# Nanobody variants against a RelE/ParE family toxin

A phenylalanine on a helix near the N-terminus was the most distinctive residue of this site, which also took in a neighboring strand. The target was a RelE/ParE family toxin from a type II toxin-antitoxin system.

Target sequence: MFNLELSPDAFKFLKKSTKEVVSRVMNKIDKLREEPFPSDVKRIVNRKEKIFRVRVGDYRIQYIVDQTKNTIIISQIAKRARAY

Starting nanobody (VHH): QLQLVESGGGLVQAGGSLRLSCTASGFLLSMGWFRQGPGKEREFVASINVLTGKTYYADSVKGRFTISRDNAKNTLYLQMNSLKSEDTAVYYCAASTSVSRGGYLEESFVKYWGKGTRVTVSS

Every structure and binding outcome described here was predicted by computer, and none was measured. Numbering is sequential along each chain and follows no antibody scheme. Each variant was made from and compared with the reference, meaning the best design up to that point, beginning with the starting nanobody.

## Phe109Thr

The binder's Phe109 rested against Asn3 on the target's strand. With threonine there, the variant came out behind in the prediction. No reliable pose emerged, so its contacts were unknown, but a short, branched side chain probably could not cover the surface that the ring had.

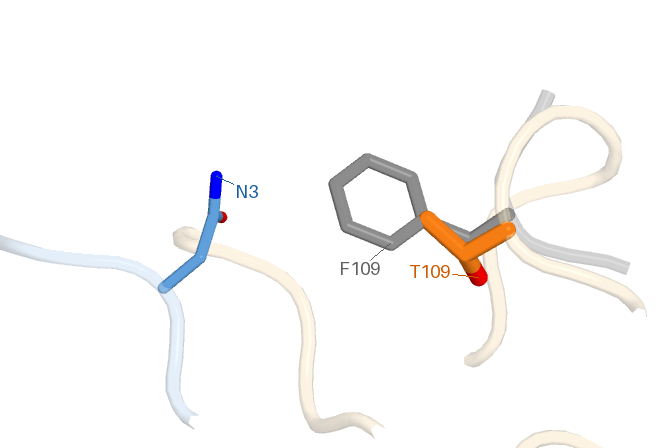
Phe109Thr beside target Asn3, with the old side chain in gray, the new one in orange and target residues in blue. These views use one predicted model apiece and draw its polar contacts as dashes; the text goes by what most predictions agree on, which may be fewer bonds.

## Leu28Gly

Leu28 of the binder only grazed target Phe11. Replacing it with glycine lowered predicted affinity and left the complex poorly defined. So faint a contact hardly explained the loss; glycine may have loosened the loop carrying the binder's Phe27 and Leu29.

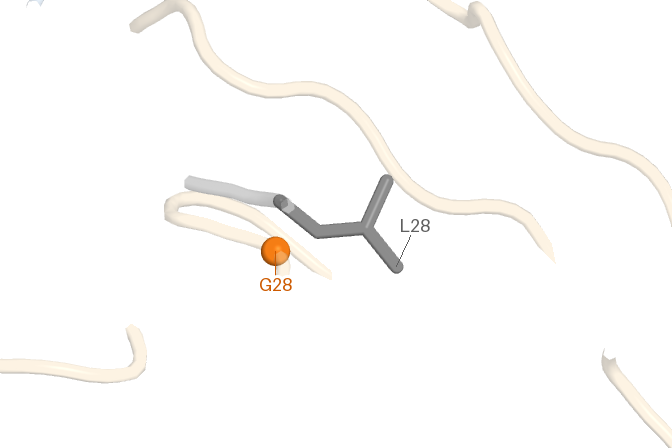
Leu28Gly, with no target residue near enough to be drawn.

## Ser98Glu/Val99Ile

The binder's Ser98 lay against target Glu5, while Val99 touched target Leu4 and shared a backbone hydrogen bond with it. The double replacement was computed to be unfavorable, and the nanobody could not be placed with confidence. Repulsion between the new glutamate and Glu5 was a plausible cause, although neither replacement was tested alone.

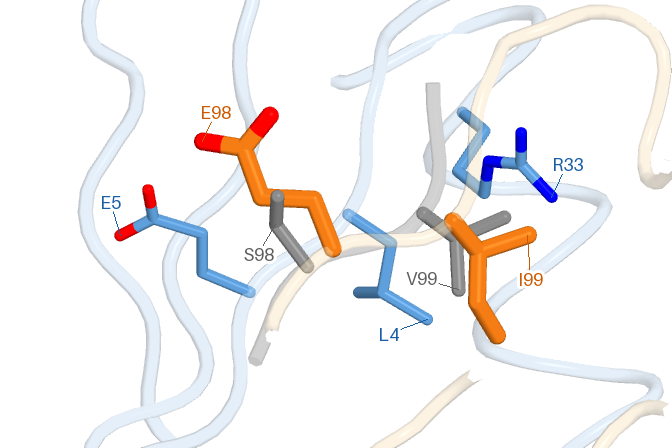
Ser98Glu/Val99Ile with target Leu4, Glu5 and Arg33.

## Phe27Met/Val99Gln

In the reference, binder Phe27 contacted target Leu6 and Phe11, and Val99 paired with target Leu4. Predicted affinity was essentially unchanged by these replacements, so the reference stayed. Met27 lay against target Pro8 and Phe11, while Gln99 kept the Leu4 interactions and added a hydrogen bond to target Arg33. Both changes may have been neutral, or one may have offset the other.

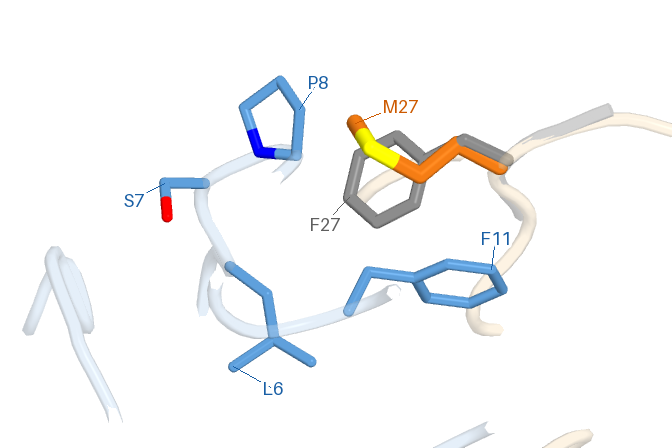
Phe27Met with target Leu6, Ser7, Pro8 and Phe11.

## Leu29Tyr/Phe109Gln

This variant changed binder Leu29, nestled against target Leu6 and Phe11, along with Phe109, which met target Asn3. Computed binding went down, and no dependable arrangement of the chains was found. Both replacements put polar groups on formerly nonpolar contacts, and either could have been responsible.

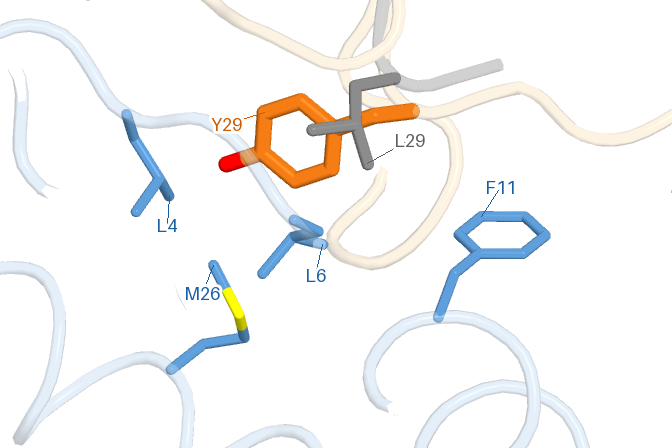
Leu29Tyr with target Leu4, Leu6, Phe11 and Met26.

## Leu29Trp

Here the binder leucine touching target Leu6 and Phe11 became tryptophan. The modelled interface deteriorated, leaving no trustworthy pose to inspect. Tryptophan offered ample hydrophobic surface, but its rigid double ring was probably too large for the space.

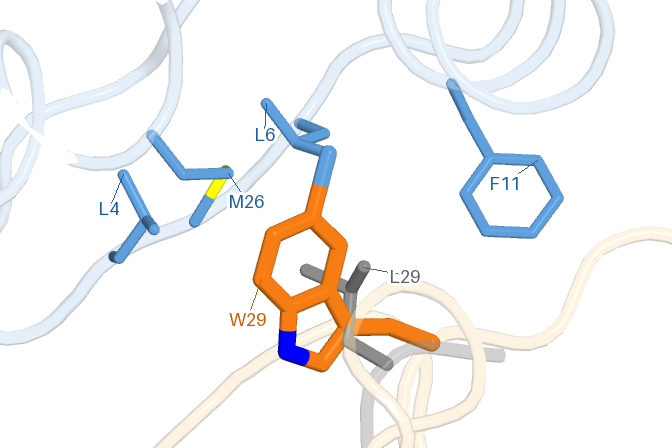
Leu29Trp near target Leu4, Leu6, Phe11 and Met26.

## Val99His

Binder Val99 met target Leu4 through both packing and a backbone hydrogen bond. Histidine came out behind in the prediction, with the binding mode unresolved. Since glutamine had been accommodated alongside Phe27Met, the shape of the imidazole ring seemed a likelier problem than polarity alone.

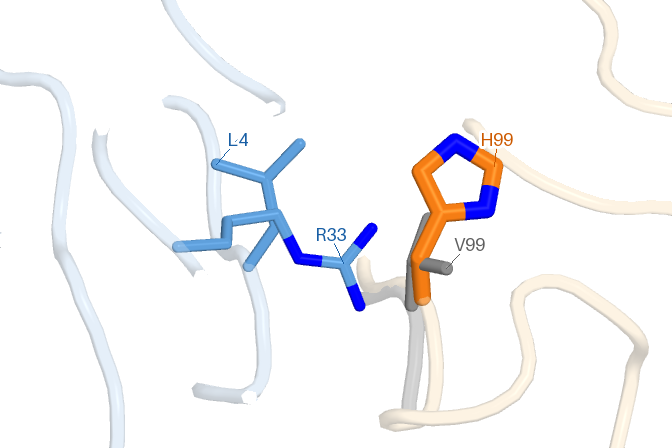
Val99His with target Leu4 and Arg33.

## Leu29Tyr

Tyrosine again replaced binder Leu29 beside target Leu6 and Phe11, this time with Phe109 intact. Predicted affinity was lower, and the pose was uncertain. Tyrosine was thus enough to cause a loss by itself, which, together with tryptophan, suggested a poor fit for large aromatic rings.

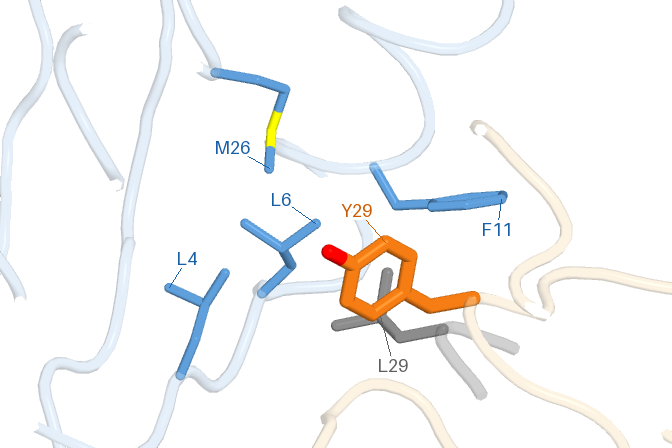
Leu29Tyr near target Leu4, Leu6, Phe11 and Met26.

## Leu28Gly/Gly102Ser

Binder Leu28 brushed target Phe11, and Gly102 had no persistent partner on the target. Replacing both was computed to be unfavorable, so the starting nanobody remained the reference. No convincing complex formed in the model. Whatever Ser102 did, it failed to rescue the loss already seen with Leu28Gly.

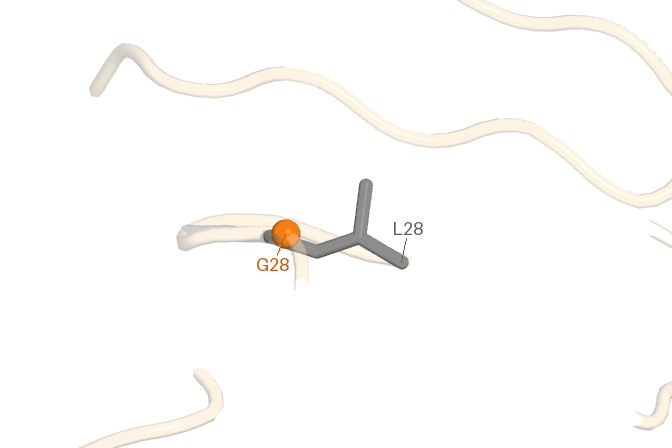
Leu28Gly, with no target residue within drawing distance.

## Thr97Trp/Val99Ile

Binder Thr97 made no lasting contact with the target, whereas Val99 lay paired with target Leu4. With both replaced, computed binding went up sharply, and this variant became the reference.

Trp97 formed a backbone-to-backbone hydrogen bond with target Leu6 and lay against Pro8 and Phe11, while Ile99 preserved the Leu4 interactions. Elsewhere, binder Val50 reached Phe11, Phe27 left Leu6 and Phe11, and binder Arg69 no longer sat near the like charge of target Lys15. The gain probably came from longer pairing along the strand and an indole covering the nonpolar start of the helix, though this variant could not divide the credit between its replacements.

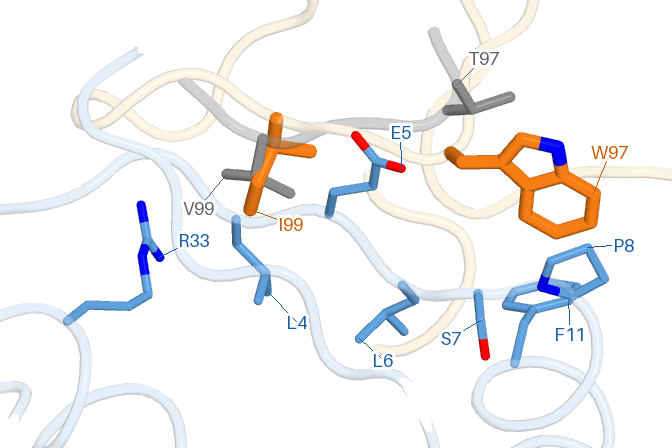
Thr97Trp/Val99Ile with target Leu4 through Pro8, Phe11 and Arg33.

## Val50Ile

Binder Val50 now touched target Phe11. Lengthening it to isoleucine improved the modelled interface, and the replacement was carried forward. Ile50 had the same partner, so its extra carbon presumably made for a snugger fit against the ring.

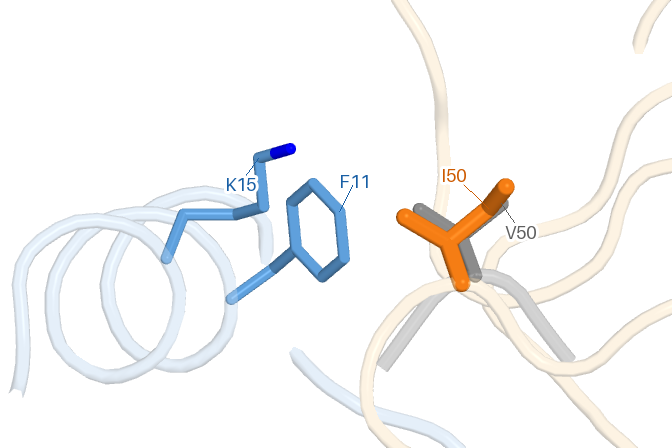
Val50Ile with target Phe11 and Lys15.

## Ile50Gln

Glutamine next took the place of binder Ile50 against target Phe11. Predicted affinity was lower, and isoleucine stayed. Gln50 still reached Phe11, so the partner alone did not explain the difference. Burying an amide beside the ring likely cost hydration without a compensating hydrogen bond.

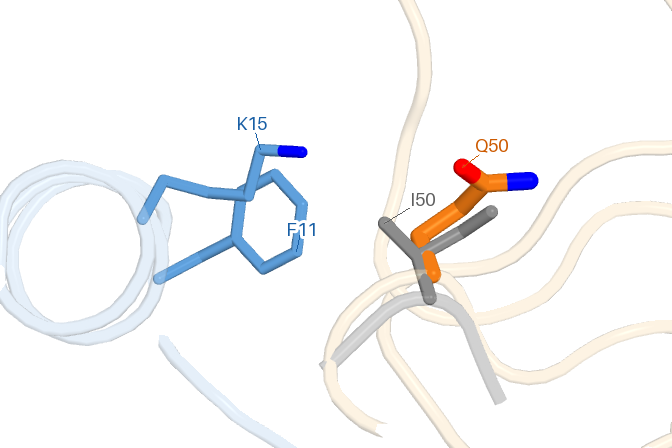
Ile50Gln beside target Phe11 and Lys15.

## Arg101Ser

Binder Arg101 leaned on target Met1 and made a backbone hydrogen bond to Asn3. The serine variant came out ahead in the prediction and became the reference. Ser101 retained those interactions and added a backbone hydrogen bond to target Arg33. Removing a long, positive side chain may have let the loop settle closer to that arginine.

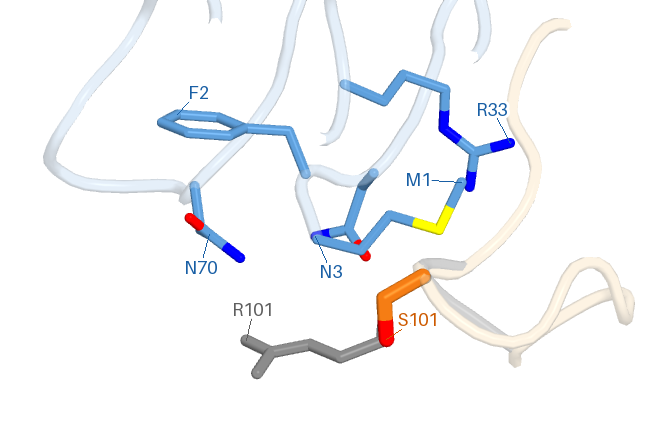
Arg101Ser with target Met1, Phe2, Asn3, Arg33 and Asn70.

## Leu28Gly/Leu29Ala

Two adjacent binder leucines were trimmed: Leu28, at the fringe of target Phe11, and Leu29, against Leu6 and Phe11. Computed binding fell steeply. Ala29 kept Phe11 but lost Leu6, and Gly28 remained marginal. Binder Leu51 and Ser98 also stopped packing against target Lys15 and Glu5, respectively, and Ser101 lost its bond to Arg33. A cavity and a floppier loop may together have unsettled the wider interface.

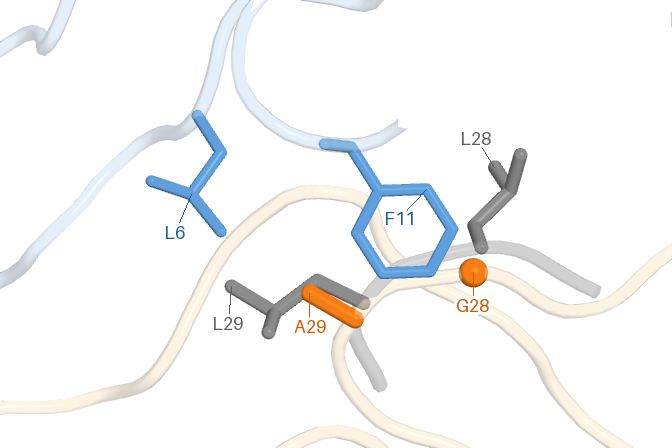
Leu28Gly/Leu29Ala with target Leu6 and Phe11.

## Trp97Arg

Binder Trp97 bonded to the backbone of target Leu6 and covered Pro8 and Phe11. Arginine in its place was computed to be unfavorable. Arg97 found no stable partner, and Ser98 no longer lay against target Glu5, while binder Phe27 picked up target Leu6, Ser7 and Pro8. This single replacement supported a role for the tryptophan itself, whose ring probably held the backbone in position to pair.

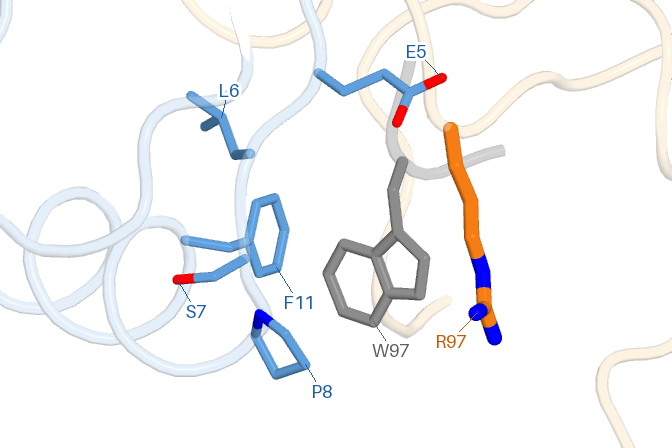
Trp97Arg with target Glu5, Leu6, Ser7, Pro8 and Phe11.

## Leu51Ile/Trp97Thr

Binder Leu51 spanned target Phe11, Leu14 and Lys15, and Trp97 engaged Leu6, Pro8 and Phe11. This variant came out far behind in the prediction. Ile51 touched target Phe11 and Met26, and Thr97 merely skimmed Glu5. Binder Phe27 and Thr52 regained Phe11 and Met26, respectively, while Ser101 lost Met1 and Arg33. Removing the indole likely mattered, but the altered branching at position 51 could also have contributed.

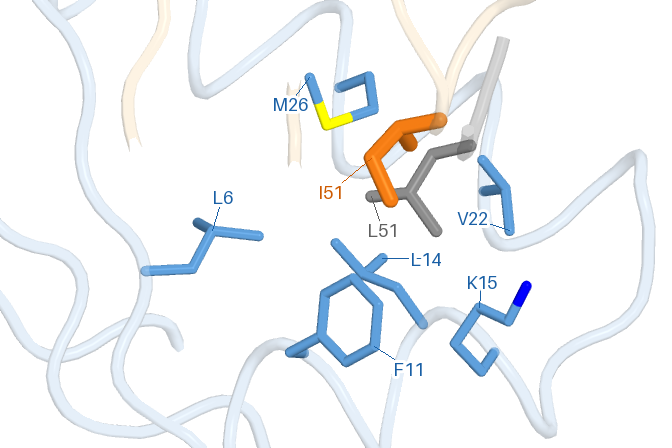
Leu51Ile with target Leu6, Phe11, Leu14, Lys15, Val22 and Met26.

## Leu28Gly/Trp97Arg

This pair replaced binder Leu28, lightly touching target Phe11, and Trp97, seated on Leu6, Pro8 and Phe11. Predicted affinity was much lower, and no credible pose remained. Each replacement had been unfavorable alone, so the variant may have combined a loosened loop with the loss of an anchor.

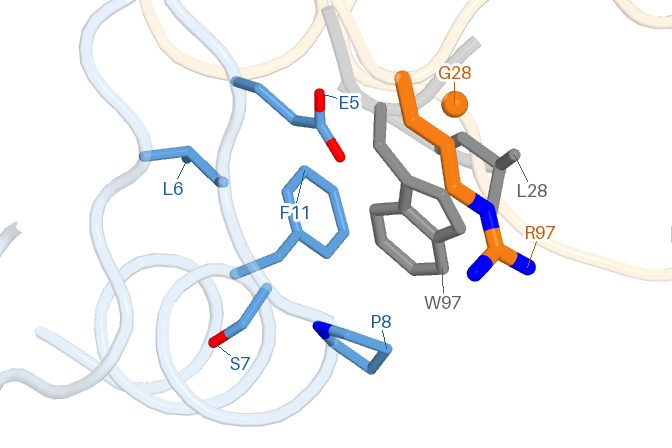
Leu28Gly/Trp97Arg with target Glu5 through Pro8 and Phe11.

## Leu29His

Histidine replaced binder Leu29 at its contact with target Leu6 and Phe11. The modelled interface deteriorated, and the reference was kept. His29 reached the same partners, but binder Ser101 lost its hydrogen bond to target Arg33. A flat, polar ring probably suited this nonpolar patch less well than leucine did.

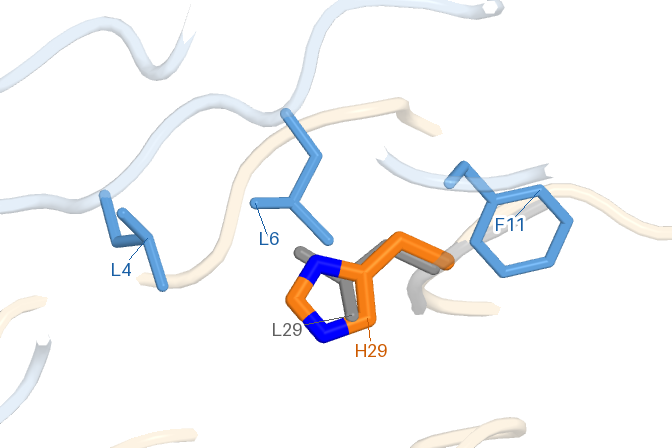
Leu29His with target Leu4, Leu6 and Phe11.

## Val50Ile/Thr97Trp/Val99Ile/Arg101Ser

The best design overall carried these four replacements. Its predicted affinity was far higher than that of the starting nanobody, and its interface was modelled with confidence.

Final sequence: QLQLVESGGGLVQAGGSLRLSCTASGFLLSMGWFRQGPGKEREFVASINILTGKTYYADSVKGRFTISRDNAKNTLYLQMNSLKSEDTAVYYCAASWSISSGGYLEESFVKYWGKGTRVTVSS

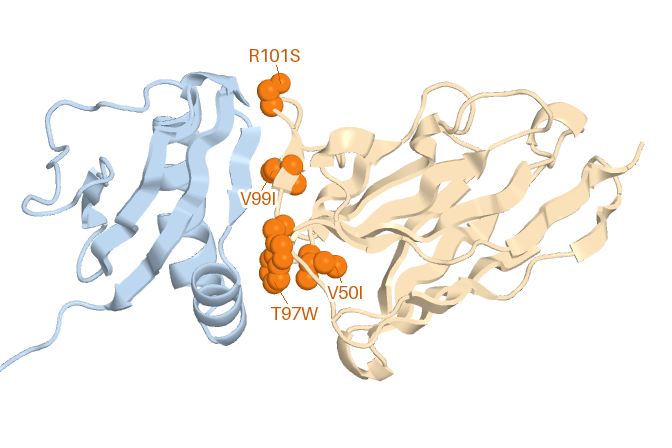
The whole final complex, with the target in pale blue, the binder in pale orange and side chains that differ from the start as orange spheres.

## What this target wanted from a binder

The predictions favored a hydrophobic cluster around target Phe11: leucine at binder position 29, isoleucine at 50, leucine at 51 and tryptophan at 97, although Leu51 was never varied alone. Along the target's strand, they favored backbone pairing of binder Trp97 with Leu6 and Ile99 with Leu4, with Ser98 hydrogen bonding to Glu5 between them. Whether isoleucine surpassed valine at 99 remained unsettled. Farther along, binder Ser100 and Ser101 made backbone hydrogen bonds to target Arg33, small serine was preferred to arginine at 101, and Phe109 covered target Asn3.

The same predictions argued against tyrosine, tryptophan or histidine at binder position 29, glutamine at 50, arginine at 97, histidine at 99 and threonine at 109. Glutamate at 98 and alanine at 29 were suspect, though seen only in pairs. They also favored keeping Leu28 over glycine, despite how little that leucine touched the target.